# Mutating a minibinder against a DUF411 protein

The target was a DUF411 domain-containing protein from Campylobacterales.

Target sequence: MRFLASIMTFALLATCLSANSANPNNANQSKFIKVFESPTCGCCDKWVEYMKSKGYKLEVHKSTDFYKIKEQHNIKPTYQSCHTGIITSGSQSYALEGHIPLGALEWLLEHKPQEAIGISAPGMPQGSPGMEQGIYEEYPVILLLKNGEYELLGIYKGDKLIKPAKIKD

Starting binder: QSIFLPFSRFERRFKRFFRRFMRKNGLSRKERKDFFDLFEEVRKNPRDVHRYFRKYASRLKKKRRFKILLSYFEFYFQQLLREAQ

A model of the two together, with the target as the first chain:
Amino acid sequence: MRFLASIMTFALLATCLSANSANPNNANQSKFIKVFESPTCGCCDKWVEYMKSKGYKLEVHKSTDFYKIKEQHNIKPTYQSCHTGIITSGSQSYALEGHIPLGALEWLLEHKPQEAIGISAPGMPQGSPGMEQGIYEEYPVILLLKNGEYELLGIYKGDKLIKPAKIKD
Amino acid sequence: QSIFLPFSRFERRFKRFFRRFMRKNGLSRKERKDFFDLFEEVRKNPRDVHRYFRKYASRLKKKRRFKILLSYFEFYFQQLLREAQ
């Protein structure tokens, strides 16, 4: 009777371990970002640290002509920020313009909108990821479209969605 | 709805952020004045922004918090250069 009870307990533990299988979406998505920034951008480096803390690997390219990637991806000046990330999902590449909160990136990778060139948090919003300097302002995160227009994804504060739009969370 | 800042409103917010950041990080009044004088010099000679920025950052690199401040400065003047075109 003791050995049969021990076998039953071991089998239950094995079943629990099997139930902790990895999320299929995480297994299929590369978490690799190329970052283009000026040689002296401190807030860009803080955003890189934020993304690393979320399980991303980042390859940082520092140069004085880092703005050329924004032109190559047709990012209008009014939607621009201090740095540009590039992420590939399947056969598609997306621009991550500025201090993007994780939730907006996850939405992008889940939906893979064909009409989009990427997402942007325009300017350098205070309190956005890597910009935590004692003030937290509300800021828009937008979807950049191939036709040069944009759509509101949501309003963020810090790294949290506070007013839904395309992101309904 | 307009959900992004116009460049002129960004400039005002940037200057306000600058003053607050400088006070919080323990800069003397002379150091703050020197930084605003550099800001105005770069405004007069915007094509040299990266050279002035590296020079000023090199003098202040021991104050690690200044990298974020200088990132704001660099971004502001890049936007100003683009708008002047």
């Amino acid at each position: 009777m003791r050995f049969l009870a021990s076998i039953m307990t071991f089998a239950l533990l094995a079943t629990c371990l099997s139930a902790n299988s990895a999320n299929p979406n995480n297994a299929n998505q590369s978490k690799f970002i190329k970052v283009f920034e000026s040689p002296t951008c401190g807030c860009c480096d803080k955003w890189v640290e934020y993304m690393k803390s979320k399980g991303y690997k980042l390859e940082v390219h520092k140069s004085t002509d880092f703005y050329k990637i924004k032109e190559q991806h047709n990012i209008k000046p009014t939607y621009q920020s201090c740095h540009t990330g590039i992420i590939t999902s399947g056969s598609q590449s997306y621009a991550l313009e500025g201090h993007i909160p994780l939730g907006a990136l996850e939405w992008l990778l889940e939906h893979k909108p064909q009409e989009a060139i990427g997402i942007s948090a325009p300017g350098m919003p205070q309190g956005s990821p890597g910009m935590e300097q004692g003030i937290y302002e509300e800021y828009p995160v937008i979807l950049l479209l191939k036709n040069g227009e944009y759509e509101l994804l949501g309003i963020y504060k810090g790294d949290k969605l506070i007013k839904p739009a395309k992101i309904k969370d | 709805q307009s959900i992004f800042l116009p460049f002129s409103r960004f400039e005002r917010r940037f200057k306000r952020f600058f003053r607050r950041f400088m006070r919080k990080n323990g800069l003397s009044r002379k150091e703050r004045k020197d930084f605003f004088d550099l800001f105005e010099e770069v405004r007069k000679n915007p094509r040299d922004v990266h050279r002035y920025f590296r020079k000023y950052a090199s003098r202040l690199k021991k104050k690690r918090r200044f990298k974020i401040l200088l990132s704001y400065f660099e971004f502001y003047f890049q936007q100003l250069l683009r708008e002047a075109q």

Every structure and outcome here was predicted by computer, and none was measured at the bench.

## 1. I68V and R82K

On binder helix 4, I68 lay against target C43 and Q133, and R82 hydrogen-bonded to target Q80. The mutant was expected to be a weaker binder than its parent, the starting design. It could not be placed reliably on the target, leaving the cause unclear.

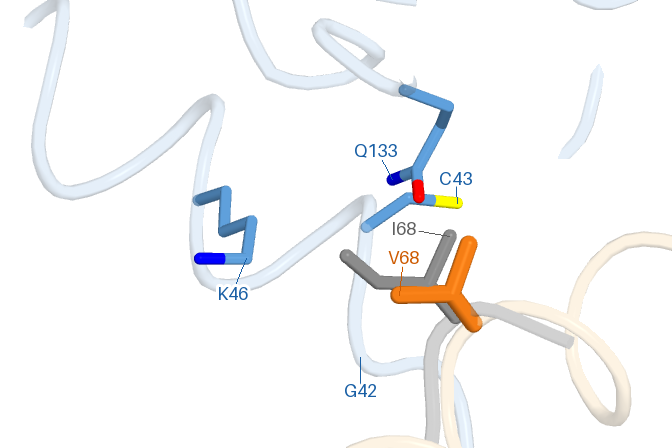
I68V near target C43 and Q133, with the old side chain gray, the new one orange and target residues blue. Here and below, any dashes link polar atoms that lie close in one sampled model; only those that persist from model to model count as bonds in the text.

## 2. F53S and S71F

F53, on binder helix 3, touched target T40, while S71, on helix 4, met target C41 and C43 and hydrogen-bonded to the G42 backbone. Weaker binding was expected. The pose was uncertain, but lost packing at 53 or crowding at 71 could have contributed.

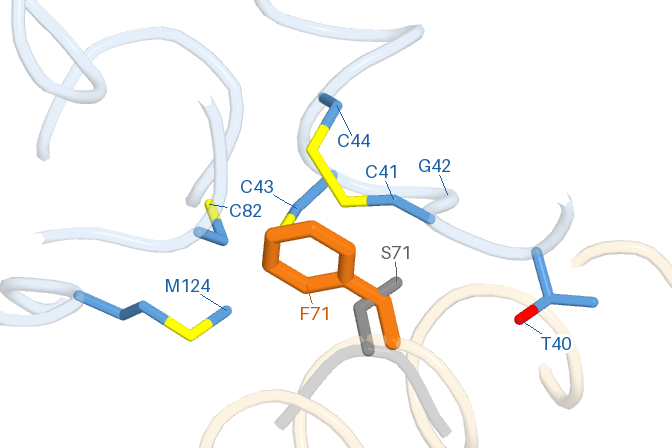
S71F laid onto the parent's pose, beside target C41, G42 and C43.

## 3. K67D, Q79H and R82M

Along binder helix 4, K67 grazed target T40 and G42, Q79 grazed target P77 and Q80, and R82 hydrogen-bonded to Q80. This mutant was expected to bind about as well as the parent, which was retained. No dependable pose emerged to explain why.

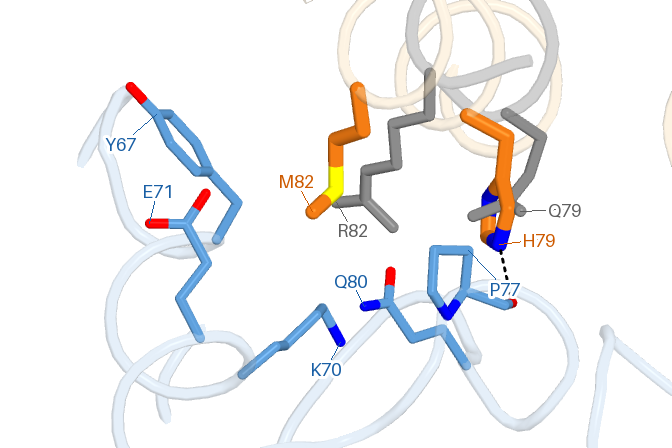
R82M and Q79H near target Y67, P77 and Q80.

## 4. F75M

The ring of F75, on binder helix 4, nestled among target Q80, S81, C82, G123 and M124. Methionine was expected to make a weaker binder. Its position was unresolved, but a flexible chain may fill this site less well than a flat ring.

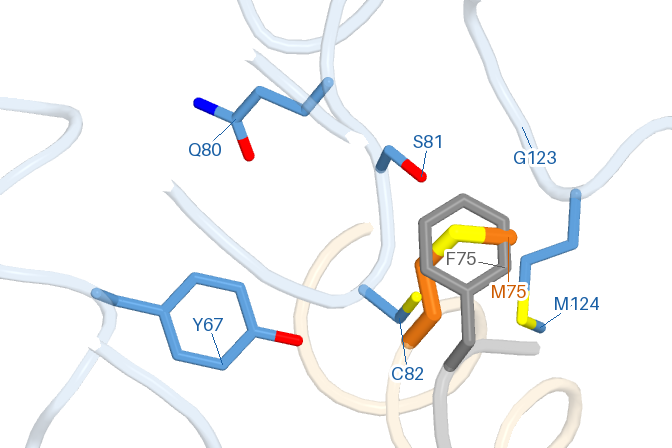
F75M among target Q80, S81, C82, G123 and M124.

## 5. I3W, F4Y and S71A

On binder helix 1, I3 contacted target P140, I142 and Y150, and F4 contacted target T78, Y79, P122 and Y150. Binder S71 hydrogen-bonded to the target's G42 backbone. The expected result was a weaker binder. Alanine cannot make that side-chain bond, but without a trustworthy pose, the enlarged helix 1 residues were equally suspect.

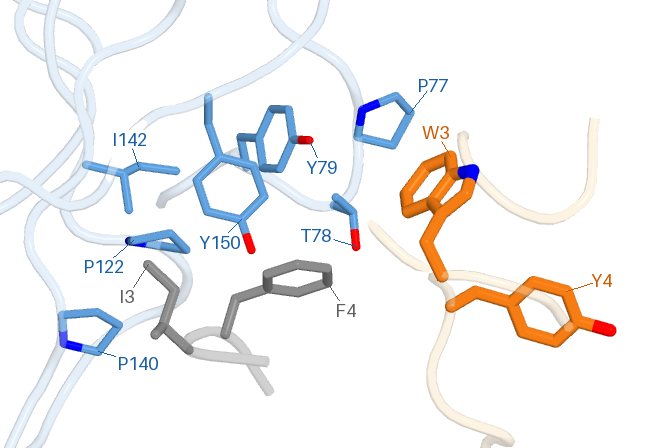
I3W and F4Y laid onto the parent's pose, near target Y79, P140 and Y150.

## 6. F4R, E74D and Q78R

Binder F4 sat in the patch around target Y79. On helix 4, E74 hydrogen-bonded to target S38 and T40, and Q78 leaned on target F66. The mutant was expected to bind more weakly. Its contacts could not be established, although the shorter aspartate might have fallen short of its partners, and either arginine might have fitted poorly against aromatic neighbors.

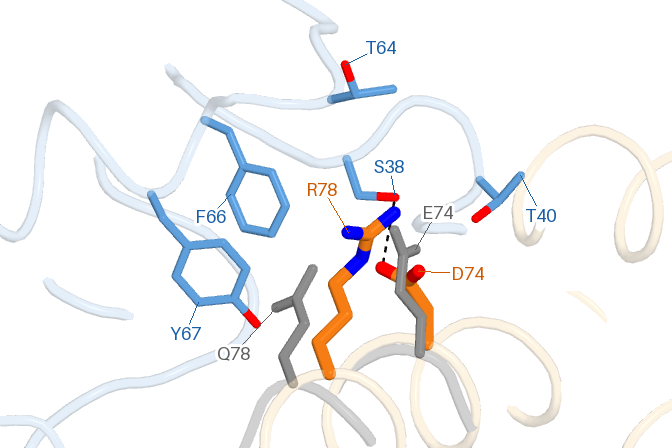
E74D and Q78R near target S38, T40 and F66.

## 7. K67D and S71D

Binder K67 only brushed target T40 and G42, whereas S71 sat against target C41 and C43, hydrogen-bonded to G42. This pair was expected to give a stronger binder, and the mutant became the parent.

D67 made no lasting contact, but D71 packed against target C41, G42 and C43 and hydrogen-bonded to the backbones of the last two. Backbone NH groups at the start of a helix often welcome a carboxylate, which may explain why aspartate appeared in a favored mutant while alanine and phenylalanine did not. Neither mutation was tested alone, however. Elsewhere, binder R82 gained contact with target Y67, while binder I3 and R20 lost packing.

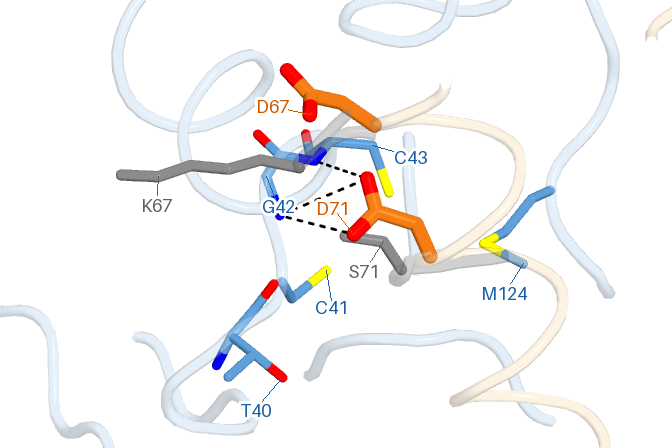
S71D and K67D near target C41, G42 and C43.

## 8. H50Y, F53I and Q78N

In this parent, H50 and F53 on helix 3 had no consistent target contact, and Q78 rested on target F66. A stronger binder was expected, so all three mutations were carried forward.

Y50 spread across target S38, P39, T40 and T64, I53 touched T40, and N78 met target Y67. Broader coverage of the target loop by helix 3 plausibly helped, though the individual contributions were not separated.

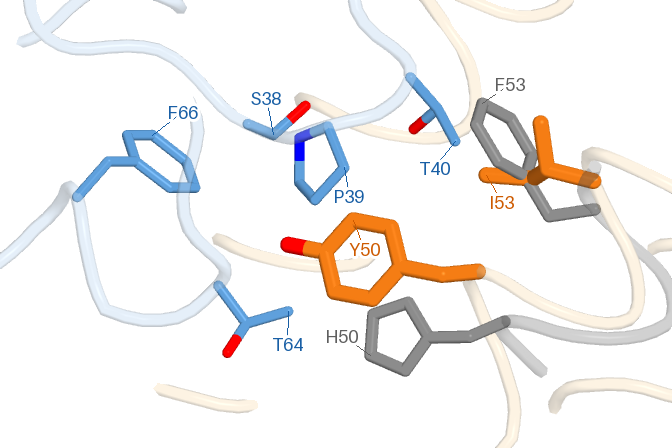
H50Y and F53I near target S38, P39, T40 and T64, with the old binder laid onto the new pose.

## 9. R82Q

Binder R82 lay against target Y67 and hydrogen-bonded to target Q80. With glutamine there, the mutant was expected to be a stronger binder and replaced the parent.

Q82 preserved both interactions, suggesting that they needed no positive charge. Binder D71 also regained packing with target C41, and a close approach between the positive charges of binder R64 and target K46 disappeared. The benefit may therefore have been indirect.

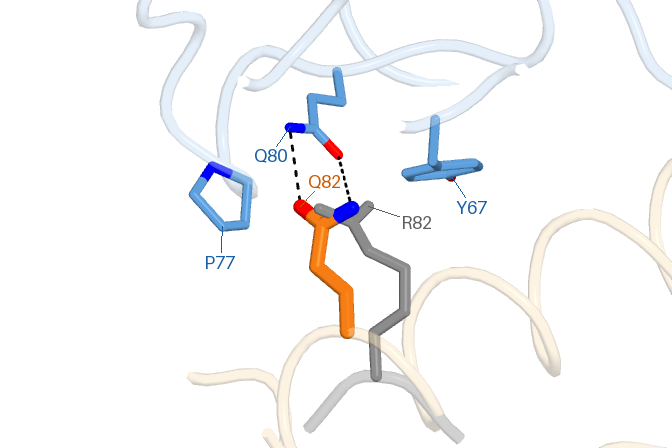
R82Q beside target Y67, P77 and Q80.

## 10. Y50Q, E74K and Q82M

Binder Y50 covered target S38, P39 and T64, E74 hydrogen-bonded to target S38 and T40, and Q82 engaged target Y67 and Q80. The mutant was expected to be a far weaker binder. No reliable pose was found. Removing the ring, reversing the charge at 74 and losing the amide at 82 could each have been costly.

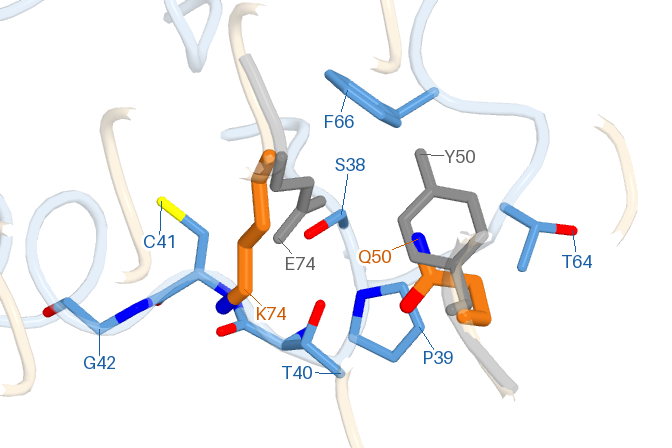
Y50Q and E74K laid onto the parent's pose, near target S38, P39 and T40.

## 11. R54L

R54, on binder helix 3, made only glancing contact with target P39 and T40. Leucine was expected to strengthen binding and was kept. L54 settled against T40, where a compact nonpolar side chain may suit the threonine's methyl group better than a long, charged one.

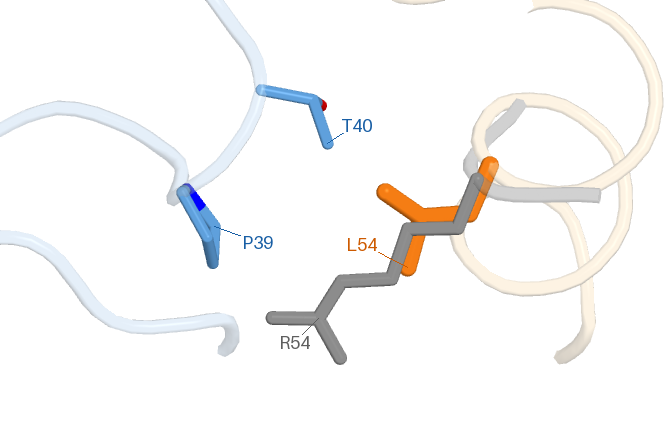
R54L beside target P39 and T40.

## 12. K24E, A57K and A84L

K24, on binder helix 1, touched target I135, while A57 on helix 3 and A84 on helix 4 had no regular target partner. Together the mutations were expected to yield a stronger binder, which became the parent.

E24 kept the I135 contact and hydrogen-bonded to target Q126, K57 hydrogen-bonded to the target's T40 backbone, and L84 remained unengaged. Binder R20 gained a salt bridge to target E137 and binder R64 a hydrogen bond to the target's G130 backbone, while binder Q79 lost one to target Y67. The added polar contacts probably helped, but no single mutation could be credited.

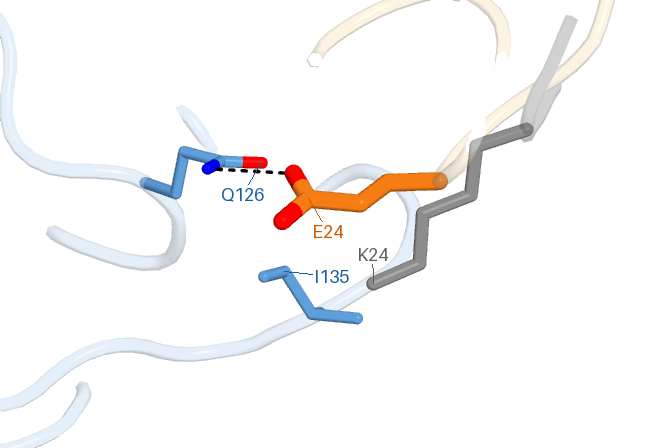
K24E near target Q126 and I135, with the old binder laid onto the new pose.

## 13. P6L, I68P and E83L

Binder I68 packed against target M131 and Q133, whereas P6 on helix 1 and E83 on helix 4 lacked persistent target contacts. Much weaker binding was expected.

P68 retained only Q133, and neither leucine engaged the target. Binder E24 and R64 lost hydrogen bonds, though Q79 gained one to the target's P77 backbone. Proline lacks the backbone NH that a helix relies on, so it may have distorted helix 4.

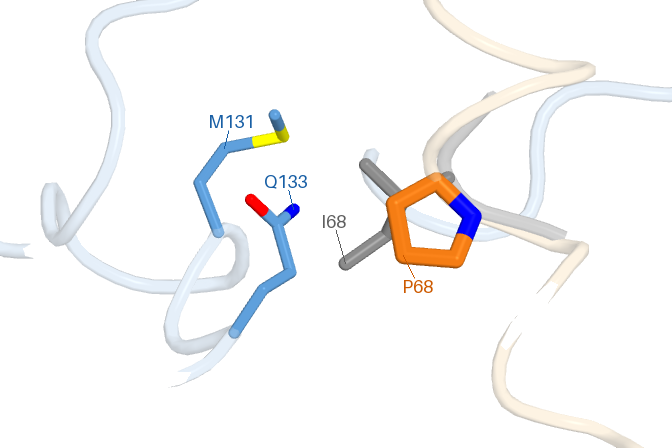
I68P beside target M131 and Q133.

## 14. F75L

Binder F75 contacted target Q80, S81, G123 and M124. This single mutation was expected to produce a far weaker binder. L75 reached only M124, and binder R20 lost its salt bridge to target E137. Taken with F75M, this suggested that the site rewards the ring's size and shape beyond simple hydrophobicity.

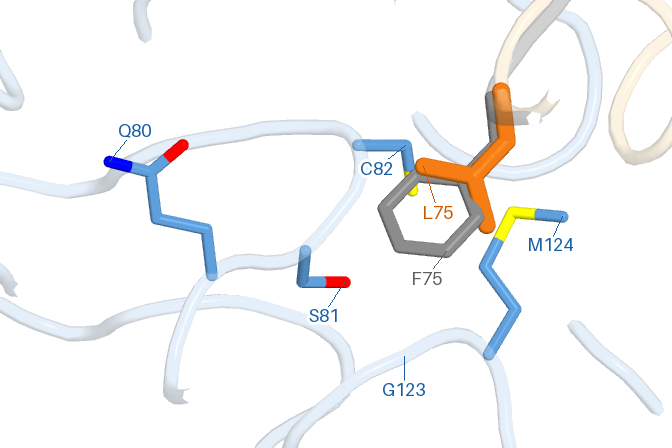
F75L among target Q80, S81, G123 and M124.

## 15. L54E, I68P and F75L

In the parent, L54 just skimmed target T40, I68 met target M131 and Q133, and F75 lay between target Q80 and M124. The combination was expected to bind far more weakly.

E54 still skimmed T40, but P68 lost M131 and L75 lost Q80. Binder Y50 lost target P39 and T40, while binder F10 and F17 gained contacts. The proline and the missing ring were likely contributors, with the effect of E54 unknown.

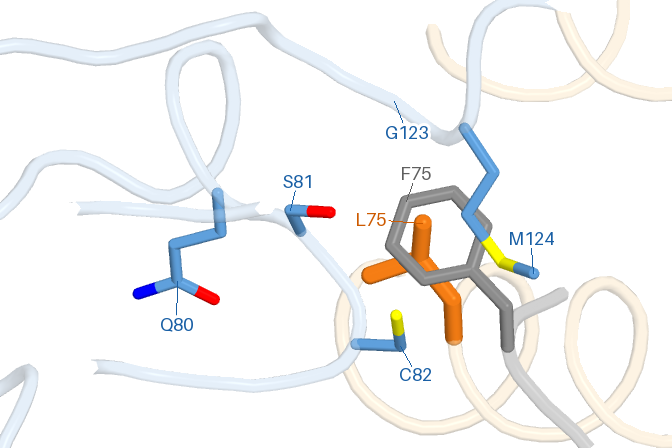
F75L in the triple mutant, near target Q80, S81, G123 and M124.

## 16. F4L and F75L

Binder F4 no longer had a stable target contact, while F75 touched target Q80, S81, G123 and M124. A far weaker binder was expected, and the parent was retained.

L4 stayed unengaged, and L75 lost Q80. Binder R20, E24 and R64 each lost a polar interaction, although N78 gained packing with target F66. Given its effect alone, F75L probably accounted for much of the decline.

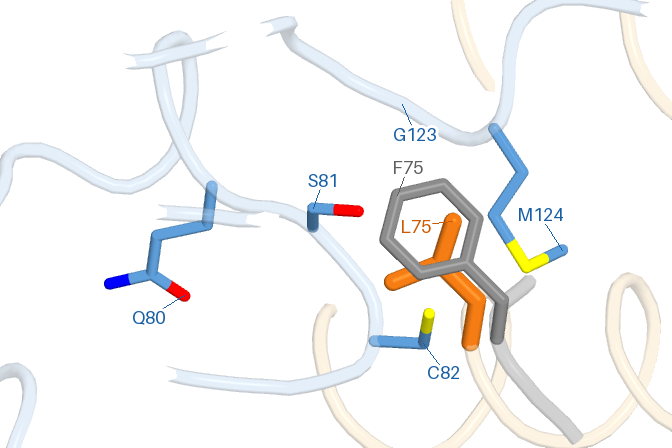
F75L in the double mutant, near target Q80, S81, G123 and M124.

## What the predictions favor

Mutant 12 was the best design and was expected to be a far stronger binder than the start. It carried K24E, H50Y, F53I, R54L, A57K, K67D, S71D, Q78N, R82Q and A84L.

Final binder: QSIFLPFSRFERRFKRFFRRFMRENGLSRKERKDFFDLFEEVRKNPRDVYRYILKYKSRLKKKRRFDILLDYFEFYFNQLLQELQ

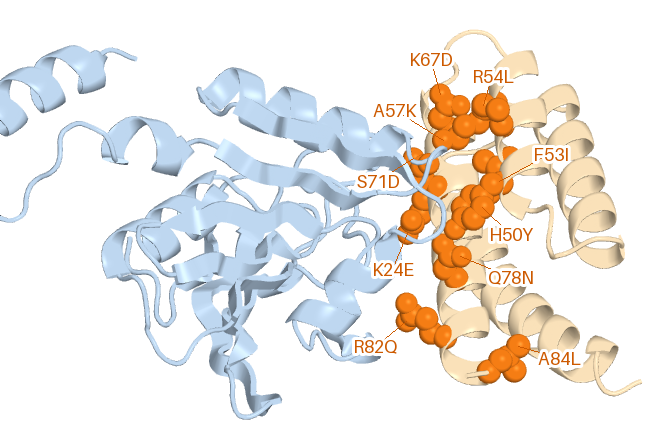
The final complex, with the target pale blue, the binder pale orange and side chains that differ from the start as orange spheres.

Binder helix 4 carried the core of the modelled interface. The clearest preference was for phenylalanine at 75, against target Q80, S81, G123 and M124, and glutamine was favored over arginine at 82. Combined mutations pointed to aspartate at 71 for the target's G42 and C43 backbone, glutamate at 74 for target S38 and T40, and isoleucine at 68 for target M131 and Q133. Binder R64, R65 and Y72 also made contacts but were never varied.

On helix 3, the predictions favored tyrosine at 50, nonpolar side chains at 53 and 54, and a lysine hydrogen-bond donor at 57, all around target T40, though only the change at 54 was tested alone. On helix 1, R20 and E24 supplied polar partners for target E137 and Q126.

The predictions argued most directly against replacing the ring at 75 with leucine or methionine. With less certainty, they also disfavored proline or valine at 68, alanine or phenylalanine at 71, and a shortened or positively charged side chain at 74.